The target was a LysR family transcriptional regulator from Pseudomonadota.

Target sequence: MDKLNAMKTFMRVAELGSLSAAARDLRLTQPAVSQQIAGLEQELGTQLLFRSTRAVSLTEAGSGYYQRLKAILAAVDEAEEALHGQRHRLQGNLRLHAPTGFGQRHVTPLAIAFQQRHPDLTIELLLA

Starting nanobody, numbered sequentially along the chain: QVQLVESGGGLVQAGDSLRLSCAASGRTFSDYNMGWFRQALGKEREFVAVINGDDGSTYYTDSVKGRFTISRDNAKNTVYLQMNSLKPEDTAVYYCARAILYGENGEASPDFADYWGQGTQVTVSS

All structures, and all calls on whether binding rose or fell, were computed rather than measured.

## Round 1: R98Y+L101Q

Both replacements were in the nanobody's CDR3. R98 lay against target E15, near the like-charged R12, while L101 rested on target S57 and shared a backbone hydrogen bond with L58.

With R98Y+L101Q, predicted binding was greatly weakened, and the starting design stayed. No reliable pose emerged. Glutamine may have unsettled the pairing with that target strand, but losing the arginine could also have been responsible.

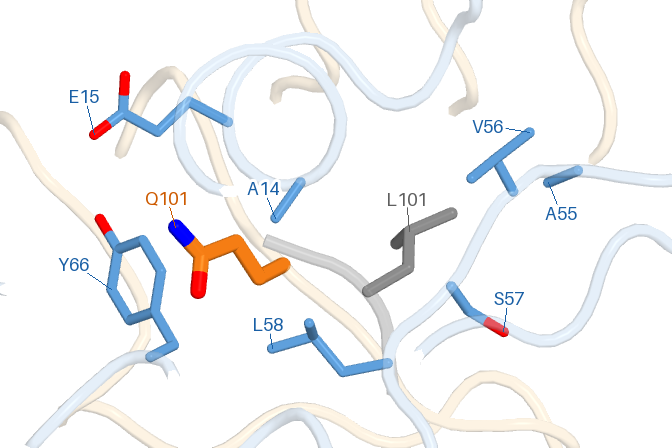
L101Q overlaid on the earlier pose near target S57 and L58, with the old side chain gray, the new one orange and target residues blue. Dashes in these pictures mark polar contacts in a single prediction; the text counts only contacts that most of the models share.

## Round 2: D31L+G106L

D31 in CDR1 formed a salt bridge with target R24, and G106 in CDR3 had no consistent contact.

For this variant, the interface was predicted to bind better, and it became the best design so far. L31 only grazed target L16 and D25, while L106 settled against A55. The pose shifted, and binder T58 lost its backbone hydrogen bond to target R54. New nonpolar contact may have outweighed the lost polar bonds, though neither leucine was tested alone.

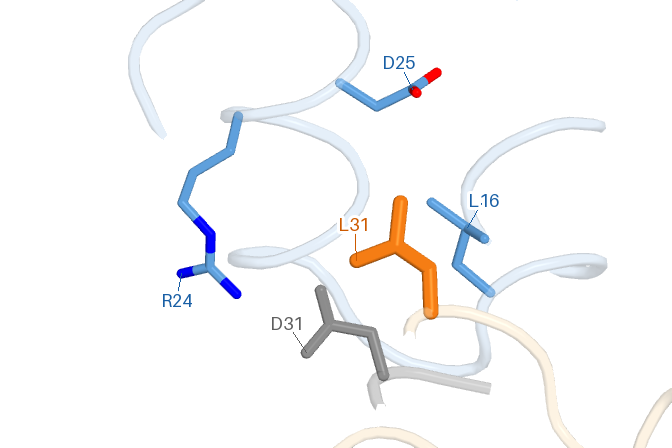
D31L beside target L16, R24 and D25.

## Round 3: D54I

D54 in CDR2 sat against target S18 and hydrogen-bonded to it.

D54I produced weaker predicted binding and was dropped. Isoleucine merely brushed target L16 and S18. Its side chain cannot accept a hydrogen bond, which probably made it a poor partner for the serine hydroxyl.

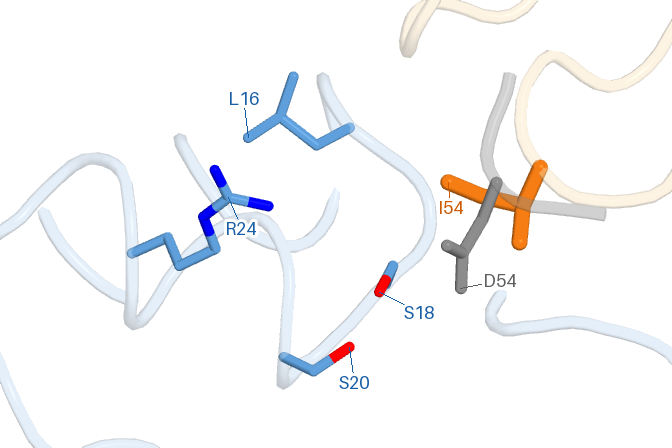
D54I beside target L16, S18, S20 and R24.

## Round 4: L101S+Y102F

L101 lay on target S57 and paired with the L58 backbone. Its CDR3 neighbour Y102 covered target L58, E60 and S63.

Introducing L101S+Y102F sharply weakened predicted binding, so neither was kept. The complex could not be modelled with confidence. Serine removed much more side chain than phenylalanine did, making position 101 the likelier culprit, although the tyrosine hydroxyl may have mattered too.

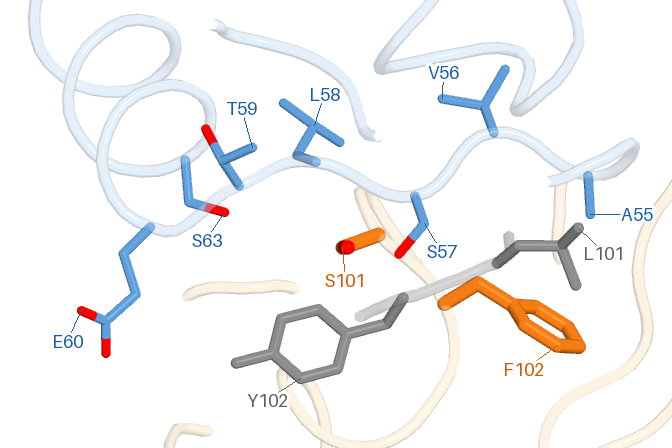
L101S+Y102F along target residues A55 to E60 and S63.

## Round 5: A99T

A99 in CDR3 made only glancing contact with target E15.

The A99T variant was predicted to bind better and was carried forward. Threonine was just as peripheral, and binder R98 lost its packing and salt bridge with target E15. The contacts did not explain the gain, though a branched side chain might have steadied the base of the loop.

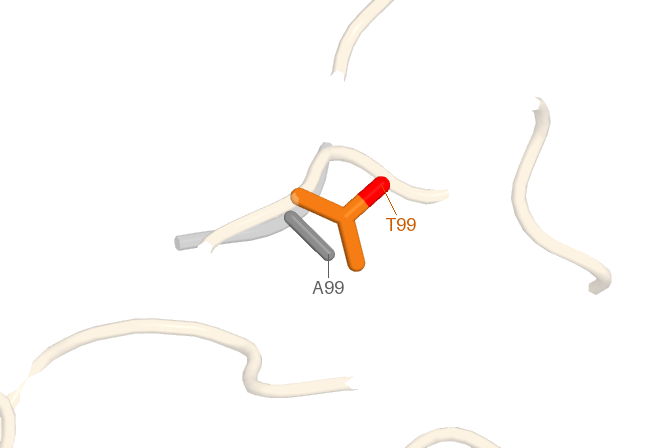
A99T, with no target residue close enough to be drawn.

## Round 6: D54P

In the best design so far, D54 touched target S18 and A21, hydrogen-bonded to S18 and formed a salt bridge with R24.

D54P gave much weaker predicted binding and was discarded. Proline still touched S18 and A21 but made neither polar bond. As with isoleucine, losing the carboxylate probably hurt, and proline's rigid backbone may have added strain in CDR2.

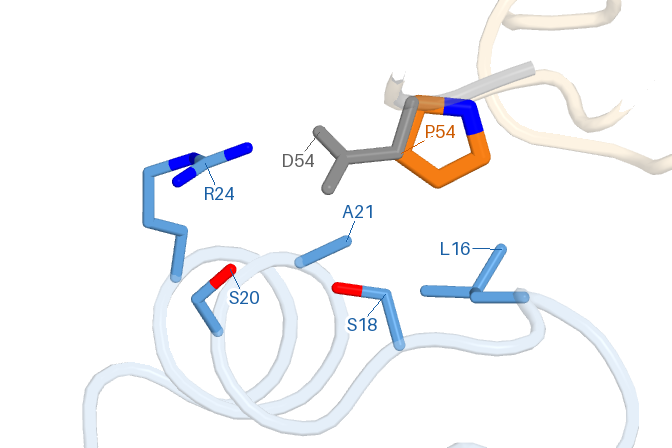
D54P beside target S18, A21 and R24.

## Round 7: F112N

F112 in CDR3 leaned on S63 and Q67 in a target helix.

When F112N was introduced, predicted binding improved, giving a new best design so far. Asparagine touched target L58, S63 and Y66 and hydrogen-bonded to both the side chain and backbone of S63. Binder D111 lost its backbone hydrogen bond to target Q67. An amide, which both donates and accepts hydrogen bonds, apparently suited this polar patch better than a phenyl ring.

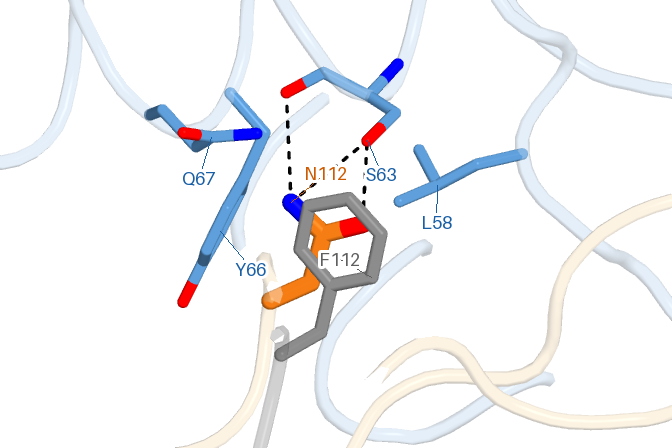
F112N beside target L58, S63, Y66 and Q67.

## Round 8: Y59D+G103D

Y59, on the flank of CDR2, skimmed target R54 and A55. G103 in CDR3 used its backbone to hydrogen-bond with target S57 and the L58 backbone.

This variant was predicted to bind far worse and was set aside. It yielded no trustworthy pose. A charged side chain may have crowded the spot where glycine approached the strand, but Y59D could have contributed.

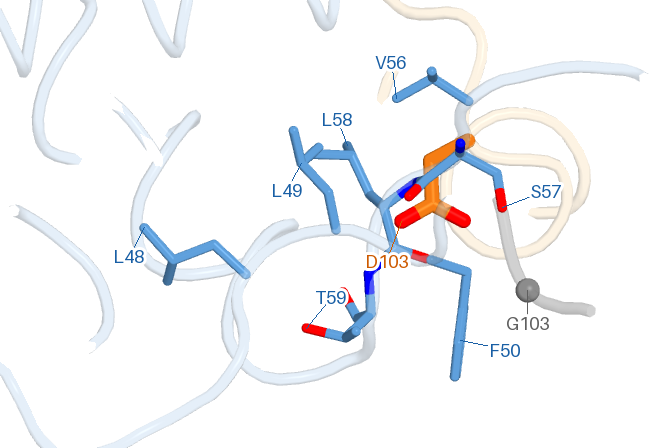
G103D overlaid on the earlier pose near target F50, S57 and L58.

## Round 9: Y59N+Y102M

Y59 lightly touched target R54 and A55, while Y102 spanned target L58, E60 and S63.

The pair produced weaker predicted binding and was not retained. N59 had no lasting contact, and M102 kept L58 and S63 but lost E60. Binder N112 gave up its L58 packing and S63 backbone bond, while it and D111 gained hydrogen bonds to target Q67. Losing either aromatic ring could have reduced the surface covered.

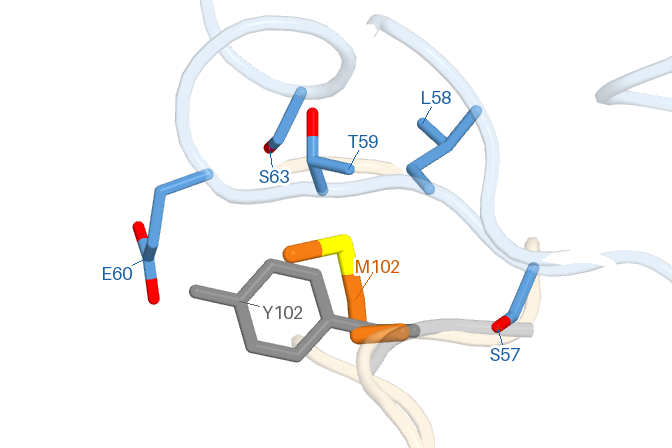
Y102M beside target L58, E60 and S63.

## Round 10: N52L+D54E

N52 in CDR2 grazed target G17. D54 held its hydrogen bond to target S18 and salt bridge with R24.

With N52L+D54E, predicted binding was weakened, and the best design so far stood. L52 brushed target A55, and E54 kept the salt bridge but hydrogen-bonded to S20 instead of S18. Binder N112 also loosened its contact with target S63. Glutamate may have been too long for the site, or leucine may have disturbed the loop.

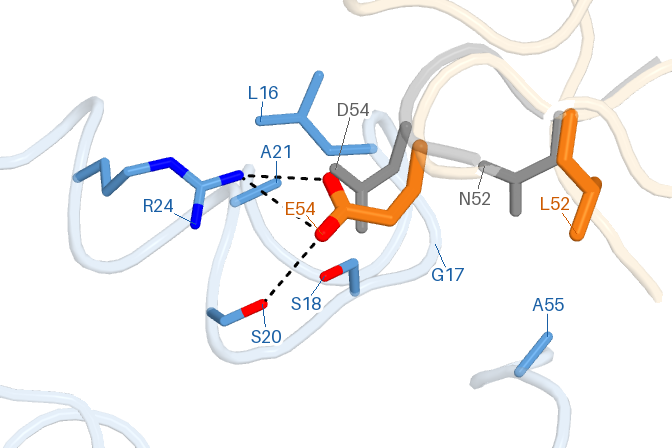
N52L+D54E near target G17, S18, S20, R24 and A55.

## Round 11: S109L+D111S

In CDR3, S109 had no regular target contact, and D111 just reached target Q67.

The S109L+D111S interface was predicted to bind better, and both replacements were kept. L109 skimmed target S63, and S111 remained marginal. Binder N112 gained a hydrogen bond to target Q67 while losing its packing on L58 and S63 and its bond to the S63 backbone. The benefit may have been indirect, through loop shape or the removal of a negative charge.

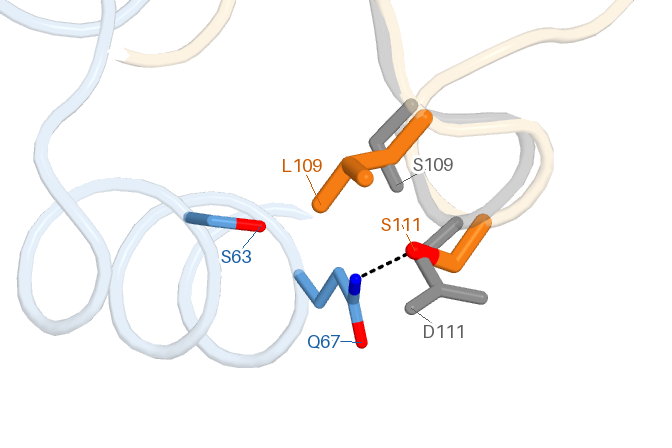
S109L+D111S beside target S63 and Q67.

## Round 12: L109E+S111A

L109 and S111 made light contact with target S63 and Q67, respectively.

L109E+S111A yielded weaker predicted binding and was dropped. E109 hydrogen-bonded to S63 and A111 still grazed Q67, but binder N112 lost its bond to Q67. The new hydrogen bond may not have repaid that loss and the cost of partly desolvating a glutamate.

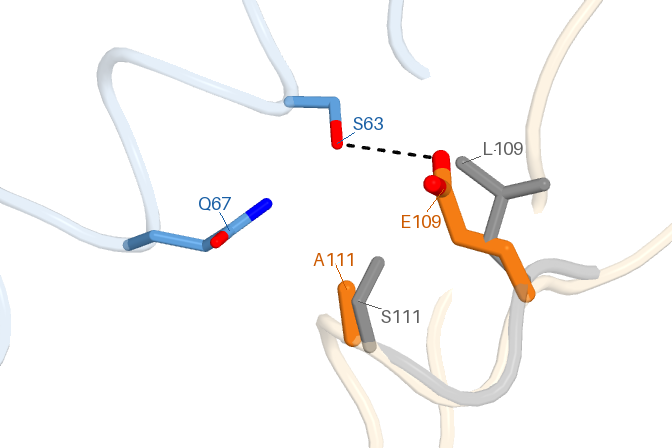
L109E+S111A beside target S63 and Q67.

## Round 13: Y32D+G103L

Y32 in CDR1 lay across target R12, E15 and L16 and hydrogen-bonded to R12. G103 made backbone hydrogen bonds with target S57 and L58.

Introducing these replacements greatly weakened predicted binding, and neither was kept. D32 scarcely reached R12, whereas L103 preserved both backbone bonds. Binder R98 regained its salt bridge with target E15 but also approached the like-charged R12. Losing the tyrosine's broad contact seemed the likelier cause, though strain from replacing glycine remained possible.

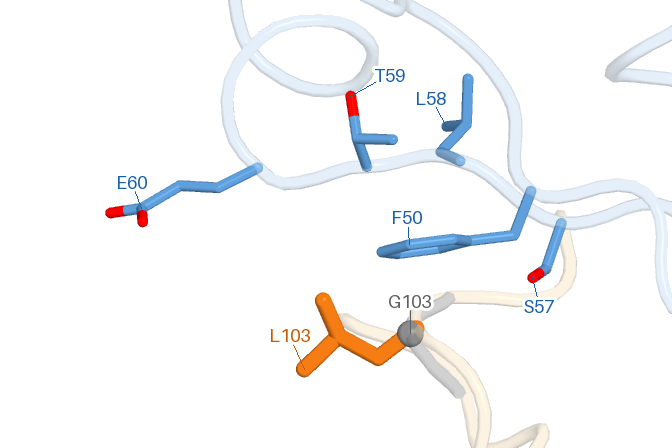
G103L beside target F50, S57 and L58.

## Round 14: Y32K+L101Q

Y32 covered target R12, E15 and L16, and L101 lay along target S57 and L58.

This variant was predicted to bind much worse and was discarded. No dependable pose was found, as in both earlier rounds that replaced L101. That pattern suggested a need for leucine, although lysine could also have been repelled by target R12.

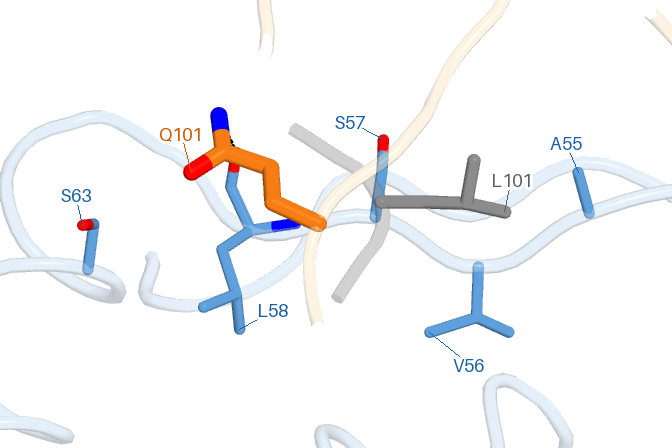
L101Q beside target A55 to L58 and S63.

## Round 15: E104D+L109I

In CDR3, E104 rested on target F50, and L109 brushed target S63.

These conservative replacements produced weaker predicted binding, leaving the best design so far unchanged. D104 and I109 touched the same residues as before, so the contacts offered no explanation. Aspartate's shorter chain may have presented less nonpolar surface to the F50 ring.

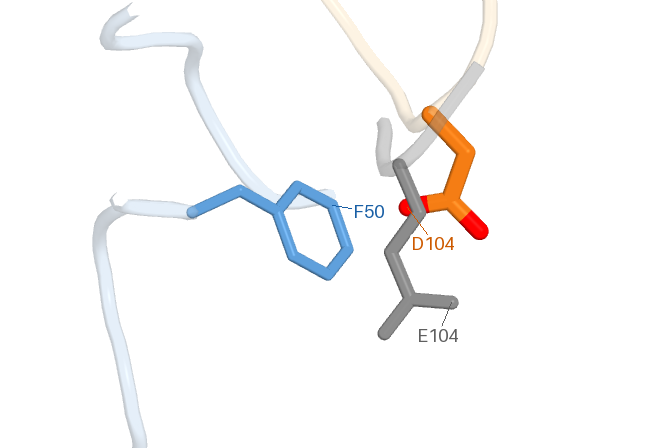
E104D beside target F50.

## Round 16: Y32E+L109W

Y32 hydrogen-bonded to target R12 and covered R12, E15 and L16. L109 sat at the edge of target S63.

With Y32E+L109W, predicted binding fell steeply, and the pair was rejected. E32 formed a salt bridge with R12 but lay near the like-charged E15, and W109 found no stable contact. Binder R27 and R98 also came close to target R12. With opposite charges side by side, this patch probably suited a neutral ring better than either charge, though position 32 was never changed alone.

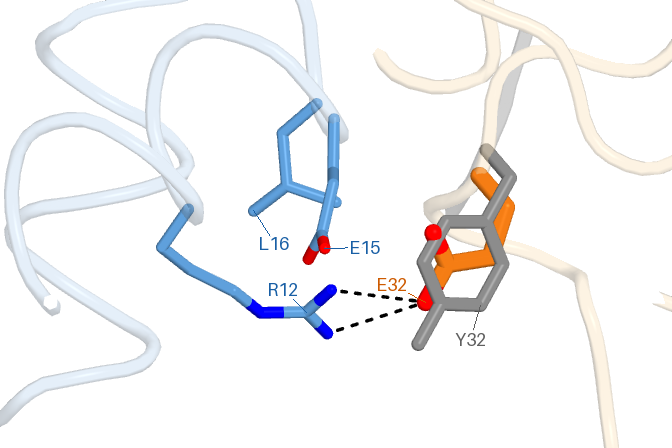
Y32E beside target R12, E15 and L16.

## What the predictions favored

The overall best came from round 11 and carried D31L+A99T+G106L+S109L+D111S+F112N. It was predicted to bind far better than the starting nanobody, with a confidently modelled interface.

Final sequence: QVQLVESGGGLVQAGDSLRLSCAASGRTFSLYNMGWFRQALGKEREFVAVINGDDGSTYYTDSVKGRFTISRDNAKNTVYLQMNSLKPEDTAVYYCARTILYGENLEALPSNADYWGQGTQVTVSS

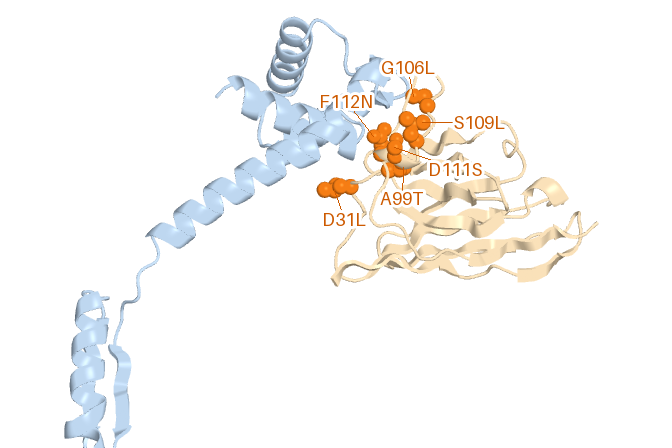
The whole final complex, with the target pale blue, the binder pale orange and side chains differing from the start as orange spheres.

The predictions favored a CDR3 paired with the target's S57 and L58 strand, with leucine at binder position 101, tyrosine at 102 and glycine at 103. Around this core, binder I100, which was never varied, covered target A14, E15, L58 and Y66, while E104 lay on F50 and L106 on R54 and A55.

The polar sites favored aspartate at binder position 54, facing target S18 and R24, and asparagine at 112, facing S63 and Q67. Tyrosine was preferred at 32, across target R12, E15 and L16, and at 59, where it hydrogen-bonded to the target R54 backbone. Threonine at 99 helped without adding a contact.

The predictions argued against nonpolar residues at 54, charges at 32, polar residues at 101 and larger residues at 103. Only the first rested on single replacements, so the others were less certain.